# Fitting a minibinder to a methionine-rich surface

The target, an SRPBCC family protein from Acidobacteriota: MTSIKTATASLPISAEALYTFLADLSKHRAFLEPAAMSFQGTADAHSYVIEVMGMKMPQELVAKTRTPGQLVSLVPGAKKMFDHELRFEIAAAGAGSTLRLVDEADIPMMMQMMGAEKLLQGQLDTALARIQELAANGGLA

The starting binder, 75 residues long: DKEVDQAISFLKYIASIYLTSDSPKERRRYRRLFDFVKRKMSKDQLDEIIEILSEEEDDEDEEIVKLLMKILRSN

Modelled complex:
């Protein structure tokens, strides 16, 4: 079991507004594209395709836990590379909020040998940076 | 045992993508992943994977299991 974590970011929107955005999985297109292709989503689940080492890998995530103003967590659907839980950890910070992404992943040893942990870290850091950018520019509405 | 279960899950995932790909270039890349798994697993682990797959009765995975058995039992 590997715990992959971003830094904690400060966002200029309330924890409630951030939660409302993240709790609707159809809105995740905004920070997953353009790296994610063929995005389709509902409030409760989304799917898309990422490219890893020249291979197109479909991803499907479904909402597991949604705690207003604090947490949105996602787990894989039926077709998965490995078991994991992605958490969007939210906290109020004055008029703004903080956000950290954590992926608790059960990565097979051979995928670790191909650098899967580093790739996942990069994906989480990129997603956080995109969310920060959107929050600063009014794009999370 | 845990490594074997994880390898089976990963192999099934890659096999499902392989079976739906029309691109010879993509299929060669997925084939390299199958070869990588075969190279990194011990003979005892590969035998255990084959045994588990051969005992599966899930109709939804039939084509995936057939592909994996062919790959794992080849050179």
């Amino acid at each position: 079991m590997t715990s992959i974590k971003t830094a904690t970011a400060s966002l200029p929107i309330s924890a409630e507004a951030l939660y409302t955005f993240l709790a609707d999985l159809s809105k995740h297109r905004a920070f997953l594209e353009p790296a994610a292709m063929s995005f389709q989503g509902t409030a409760d689940a989304h799917s898309y395709v990422i490219e890893v080492m020249g291979m197109k890998m479909p991803q499907e995530l479904v909402a597991k836990t949604r705690t207003p103003g604090q947490l949105v967590s996602l787990v894989p659907g039926a077709k998965k590379m490995f078991d994991h839980e992605l958490r969007f950890e939210i906290a109020a910070a004055g008029a703004g909020s903080t956000l950290r992404l954590v992926d608790e992943a059960d990565i097979p040893m051979m995928m670790q040998m191909m650098g899967a942990e580093k790739l996942l870290q990069g994906q989480l850091d990129t997603a956080l940076a995109r969310i920060q950018e959107l929050a600063a520019n009014g794009g999370l509405a | 045992d845990k490594e074997v279960d994880q390898a089976i899950s990963f192999l099934k995932y890659i096999a499902s993508i392989y079976l739906t790909s029309d691109s010879p270039k993509e299929r060669r890349r997925y084939r390299r992943l199958f070869d990588f798994v075969k190279r990194k697993m011990s003979k005892d682990q590969l035998d255990e994977i084959i045994e588990i797959l051969s005992e599966e009765e899930d109709d939804e995975d039939e084509e995936i299991v057939k592909l994996l058995m062919k790959i794992l039992r080849s050179n």

The site is largely greasy. It includes a target strand from M55 to Q59, a loop carrying K80 and M81, and a stretch running from D106 and P108 into a helix crowded with methionines. The binder meets it with its first two helices. Every structure and outcome here is computed, and no binding has been measured.

Each mutant is made from, and compared with, the current lead, which at first is the starting binder.

## 1. Q6M, I17Y, F36Y

In helix 1, Q6 hydrogen-bonds to target D106 and touches P108, while I17 rests on target P58. In helix 2, F36 covers target M110 and M114. Is this mutant predicted to bind more tightly or more loosely?

Prediction: More loosely. It has no reliable pose, so the cost could lie in losing glutamine's hydrogen bond or in accommodating either tyrosine.

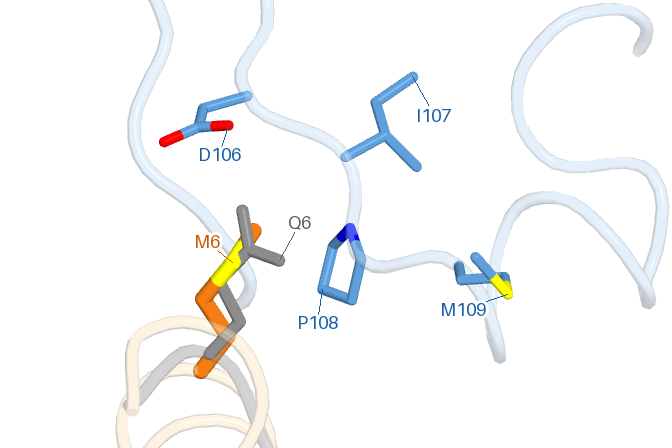
Q6M beside target D106 to M109, with the old side chain gray, the new one orange and target residues blue. Throughout, dashed lines are the polar contacts of just the one model drawn; the text follows the consensus of the predictions, so the two can differ.

## 2. F10Y, Y30F

Binder F10 lies against target M111, and binder Y30 touches target M55 and hydrogen-bonds to the K56 backbone. If one ring gains a hydroxyl and the other loses one, do we lose predicted affinity?

Prediction: Yes, affinity falls. The pose is uncertain, but burying a hydroxyl beside methionine and removing a bonded one could both be costly.

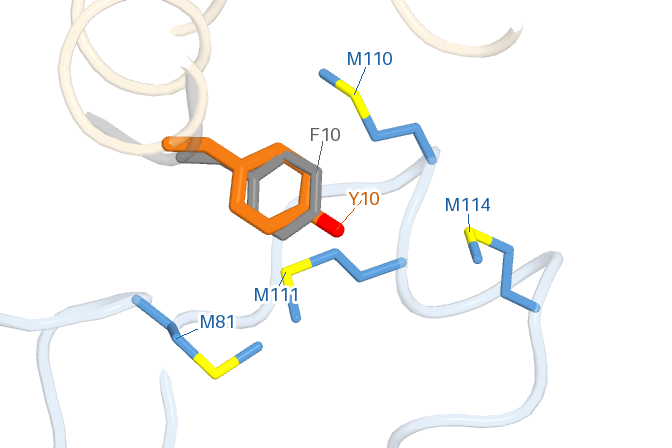
F10Y with target M81, M110, M111 and M114.

## 3. R29L, F36N

R29, in helix 2, lies along target G54 and M55 and hydrogen-bonds to the G54 backbone. Binder F36 faces the target's helical methionines. Should this pair be avoided?

Prediction: Yes, modelled binding drops. No dependable pose emerges, though leucine's side chain cannot hydrogen-bond, and asparagine probably covers methionines poorly.

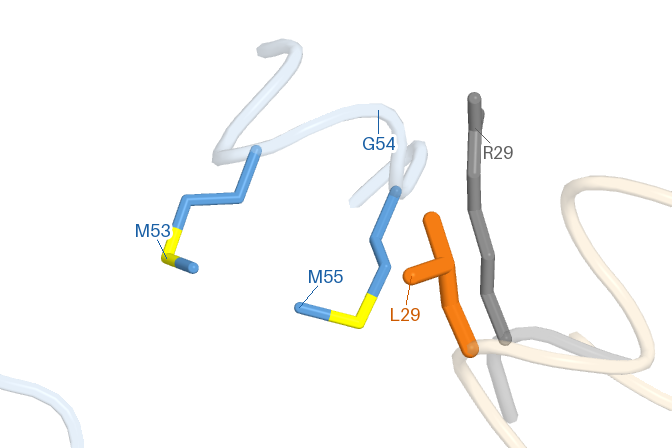
R29L with target M53, G54 and M55.

## 4. S16L, R29K, V37L

Binder S16 has no lasting partner, R29 bonds to target G54, and V37 touches target M110. Would we expect better or worse binding after these substitutions?

Prediction: Neither, it should be similar. Lysine keeps the charge and L37 stays hydrophobic, which may explain the tolerance, although the pose is unresolved. The current lead stays.

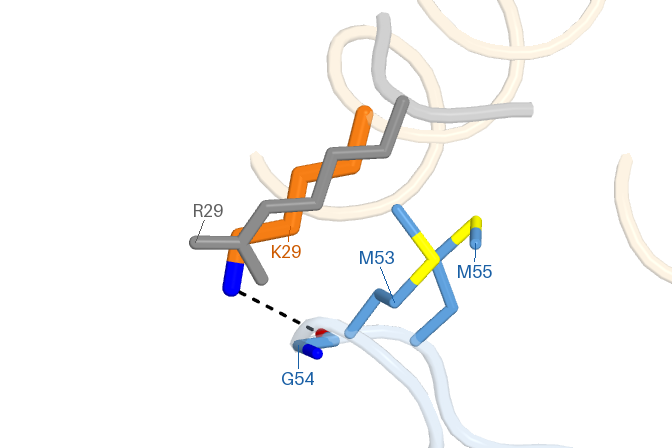
R29K with target M53, G54 and M55.

## 5. F10A, Y13E, Y30E

Binder Y13 hydrogen-bonds to target Q59 and the P58 backbone while leaning on K80 and M81. Binder F10 and Y30 cover target M111 and M55. With all three rings replaced, is the modelled binding tighter or looser?

Prediction: Looser. The mutant cannot be placed with confidence; presumably alanine is too small and glutamate too polar for this surface.

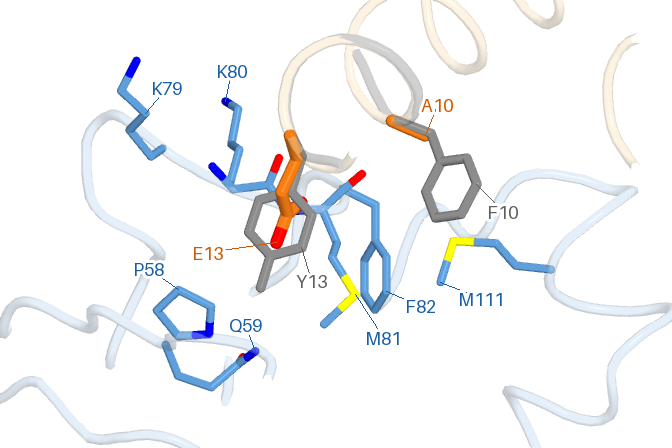
Y13E and F10A laid onto the earlier pose, near target P58, Q59, K80, M81 and M111.

## 6. R29N, M41D

Binder R29 reaches the target G54 backbone, and M41, in the loop after helix 2, grazes target M110. If we make these substitutions, does computed affinity suffer?

Prediction: Yes, it falls. Without a trustworthy pose, we can only suggest that asparagine is too short or that aspartate puts charge too near a methionine.

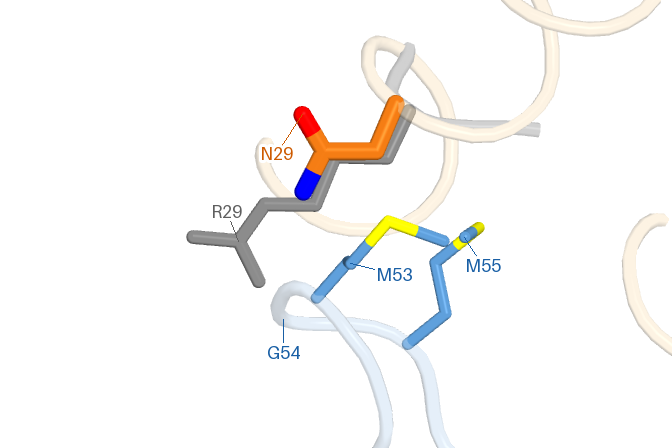
R29N with target M53, G54 and M55.

## 7. S9N, Y13L, I17T

Along helix 1, S9 brushes target K80 and M81, Y13 bonds to target P58 and Q59, and I17 contacts that same proline. Is this a combination to avoid?

Prediction: Yes, expected binding drops. Its placement is unclear. Leucine cannot supply tyrosine's hydrogen bonds, but the other substitutions may share the blame.

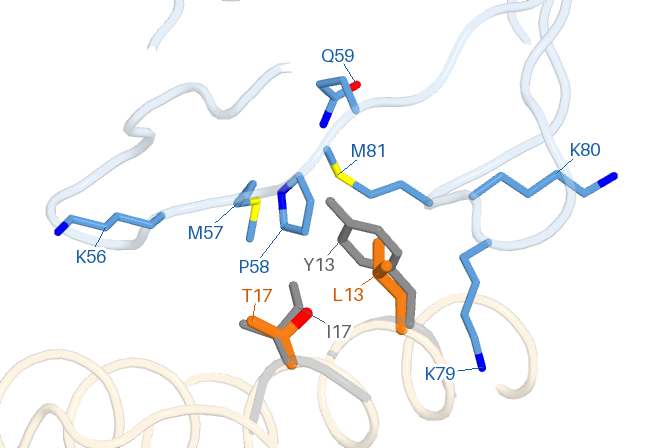
Y13L and I17T laid onto the earlier pose, near target K56 to Q59 and K79 to M81.

## 8. R29E, L33A, K40E

Along helix 2, R29 bonds to target G54, L33 touches target M55 and M114, and K40 meets target M113. Would the modelled binder do better or worse after these changes?

Prediction: Worse, apparently, and with no settled pose. Glutamate cannot donate arginine's hydrogen bond, and alanine may leave a hollow between methionines.

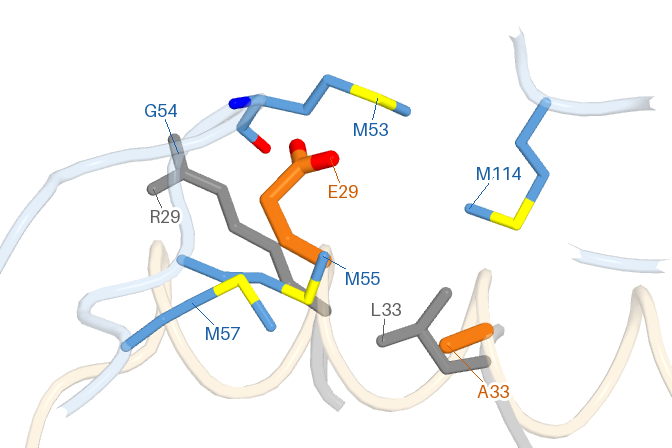
R29E and L33A with target M53, G54, M55, M57 and M114.

## 9. Q6L, E26Q, R29K

Binder Q6 bonds to target D106, E26 in helix 2 forms a salt bridge with target K56, and R29 bonds to target G54. Relative to the current lead, is predicted binding tighter or looser?

Prediction: Tighter, and this mutant becomes the current lead. L6 lies against target D106 and P108. Q26 hydrogen-bonds to the backbone of target G54 and K56 and touches M55 and K56. K29 keeps arginine's contacts, and binder E3 now meets target M109 and bonds to its backbone. The new backbone bonds may outweigh the lost salt bridge, though no substitution can be credited alone.

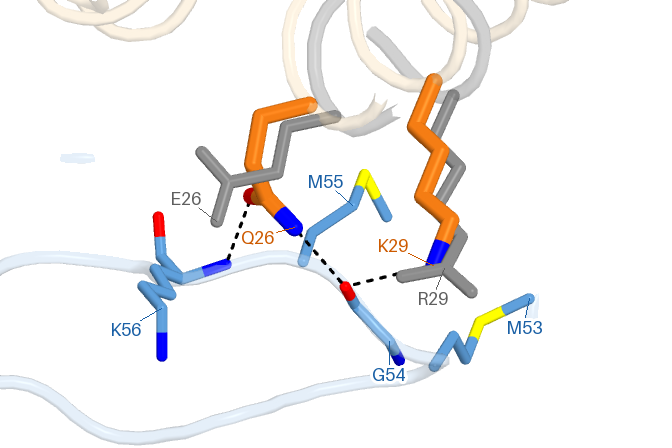
R29K and E26Q with target M53 to K56.

## 10. Y13R, Q26M, F36H

Binder Y13 now touches target M57, K80 and M81 and bonds to P58. Q26 holds the target backbone at G54 and K56, and F36 covers target M110 and M114. If we replace them, do we lose predicted affinity?

Prediction: Yes, it falls sharply. No reliable pose remains. Methionine cannot make glutamine's bonds, and arginine may be repelled by target K80.

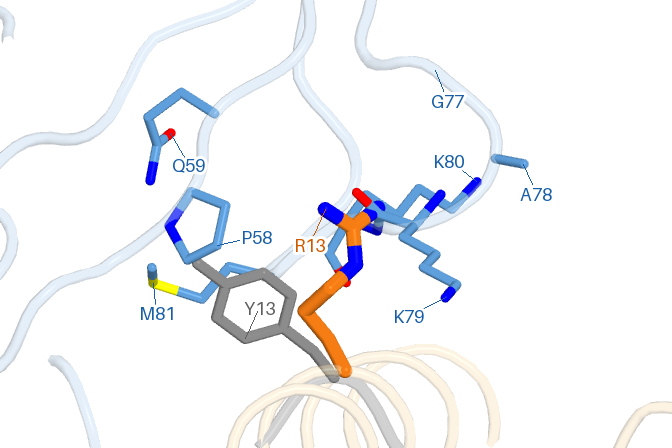
Y13R laid onto the earlier pose, near target P58, Q59 and G77 to M81.

## 11. A7L, L33F

A7, in helix 1, scarcely reaches target M110, while binder L33 contacts target M55 and M114. Should we avoid enlarging both?

Prediction: No, it greatly boosts modelled binding, and both substitutions carry forward. L7 meets target P108 and M110, F33 adds target M111 to leucine's partners, and E3 gains a bond to the target M110 backbone. Binder Q26 and K29 lose touch with target M55, as F36 does with M110. Fuller packing among flexible methionines probably more than repays those losses.

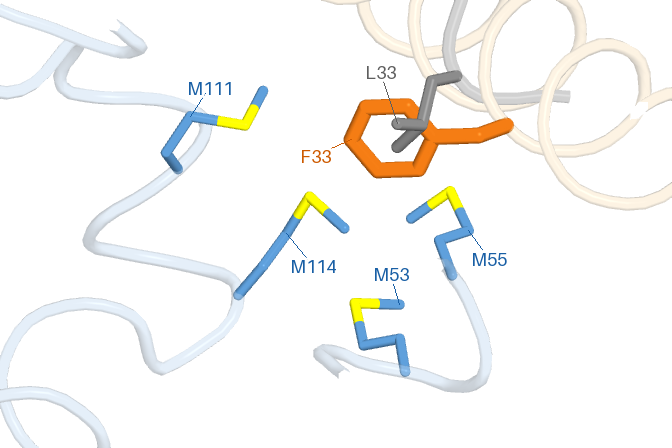
L33F with target M53, M55, M111 and M114.

## 12. L6Y, F10D, Y30F

Binder L6 rests on target D106 and P108, F10 on target M81 and M111, and Y30 bonds to the target K56 backbone. Should we expect this mutant to bind better or worse?

Prediction: Much worse. The pose is undetermined. A charge among methionines is a likely culprit, but position 30 also loses its hydroxyl and position 6 grows bulkier.

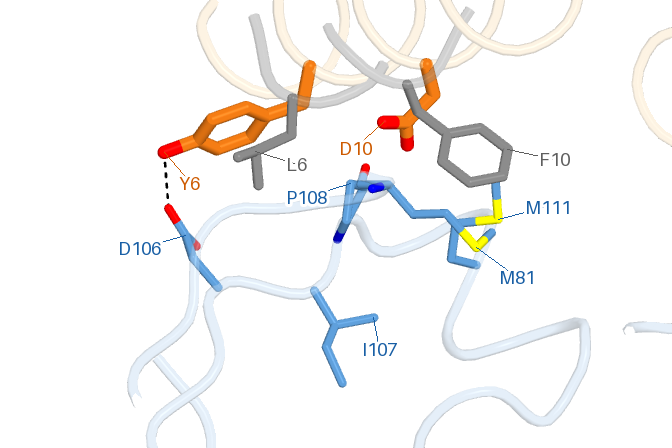
F10D and L6Y with target M81, D106, I107, P108 and M111.

## 13. E3I, I17T, K40E

Binder E3 lies against target P108 and M109 and bonds to the backbone of M109 and M110. I17 touches target P58, and K40 now touches target M110. Is this mutant a tighter or a looser binder in the model?

Prediction: Far looser, with no credible pose. Glutamate plausibly caps the start of the target helix by accepting hydrogen bonds, which isoleucine cannot do. I17T and K40E have also appeared in earlier losing mutants and may contribute.

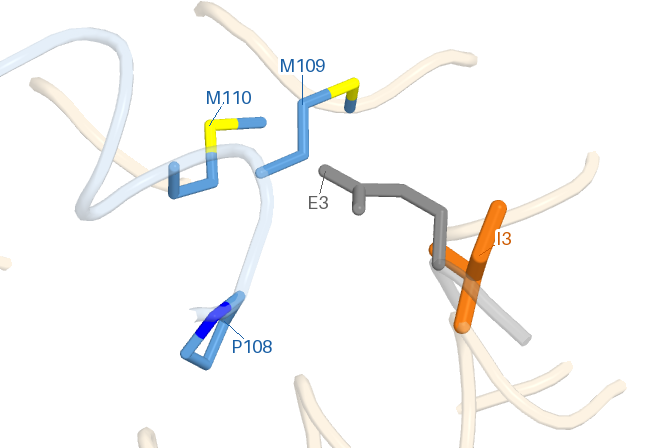
E3I with target P108, M109 and M110.

## 14. I14L, F34I, V37L

Binder I14 only skims target M57, F34 has no regular target partner, and V37 touches target M110. If we exchange these hydrophobic residues for others, do we give up computed affinity?

Prediction: No, we gain it, and this mutant becomes the current lead. Contacts at the substituted positions are unchanged, while Q26 and K29 regain target M55. The helices may settle differently, but the contacts do not clearly explain the gain.

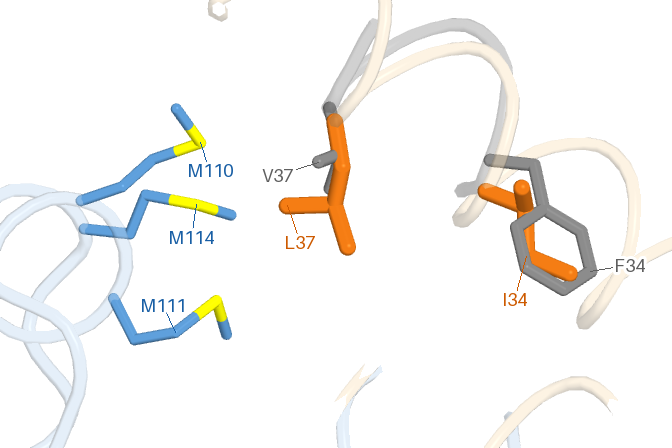
V37L and F34I with target M110, M111 and M114.

## 15. F10Q, F36H, K40R

Binder F10 now nestles among target M57, M81 and M111. F36 meets target M114, and K40 target M110. Should these substitutions be avoided?

Prediction: Yes, computed binding drops steeply. Q10 keeps only target M81, H36 shifts to target M110, and R40 hardly reaches it. Binder E3 also loses its packing against target P108 and M109 and its bond to M110. Thinner hydrophobic packing may therefore disturb contacts some distance away.

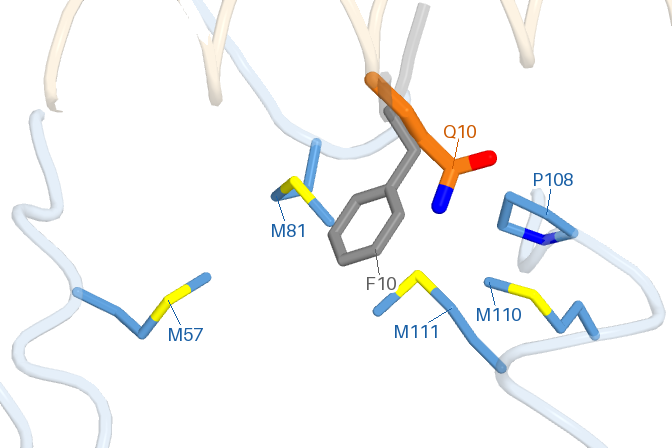
F10Q with target M57, M81, P108, M110 and M111.

## 16. R27K, E55G

Neither binder R27, in helix 2, nor binder E55, in helix 3, stays in contact with the target. Would predicted binding be better or worse with both replaced?

Prediction: Neither, it should be similar, so the current lead stays. The new residues also lie off the interface, which probably explains the result, although Y13 loses a contact with target K79.

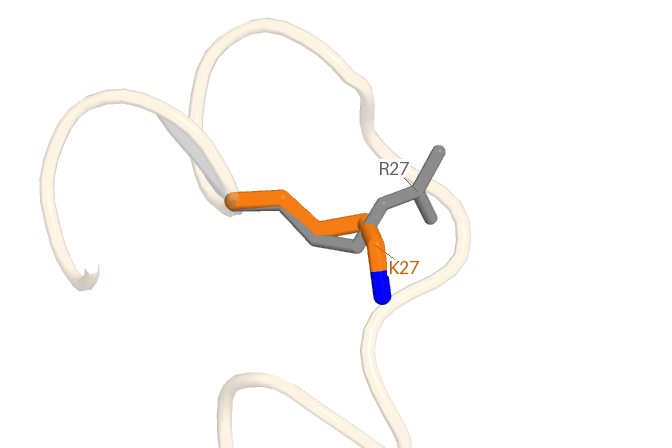
R27K, with no target residue close enough to draw.

## 17. I17V, K40M

Binder I17 sits against target P58, and K40 against target M110. Compared with the current lead, is the modelled binding tighter or looser?

Prediction: Neither; expected affinity is about the same, and the substitutions are not kept. V17 and M40 retain the same partners, suggesting that a modest nonpolar contact suffices at each.

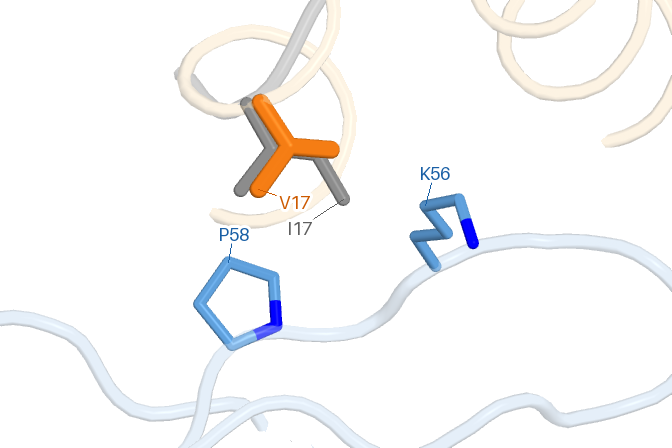
I17V with target K56 and P58.

## What this target wants from a binder

The best design is mutant 14, predicted to bind far better than the start through a confidently modelled interface. It carries Q6L, A7L, I14L, E26Q, R29K, L33F, F34I and V37L.

Its sequence: DKEVDLLISFLKYLASIYLTSDSPKQRRKYRRFIDFLKRKMSKDQLDEIIEILSEEEDDEDEEIVKLLMKILRSN

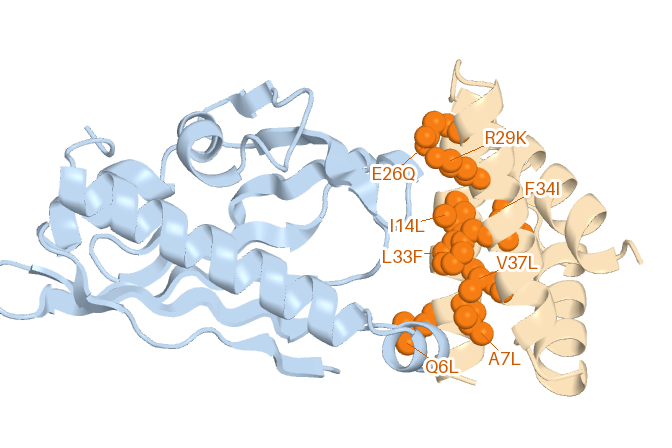
The final complex, with the target pale blue, the binder pale orange and side chains that differ from the start as orange spheres.

The predictions favor a large hydrophobic center. Binder F10 and F33 sit among the target's methionines, supported by F36 at target M114 and by L6, L7 and L37 around target P108 and M110.

Around that center, they favor side chains that hydrogen-bond to the target backbone: E3 to M109 and M110, Y13 to P58, and Q26, K29 and Y30 to G54 or K56. Binder K2 adds a salt bridge with target D106. Positions 17 and 40 tolerate valine and methionine.

Because substitutions come in groups, individual preferences remain inferences. Still, the predictions argue against small or polar residues at 10, more polar ones at 36, shrinking 33, acids at 40 or 41, and replacements that give up the backbone hydrogen bonds.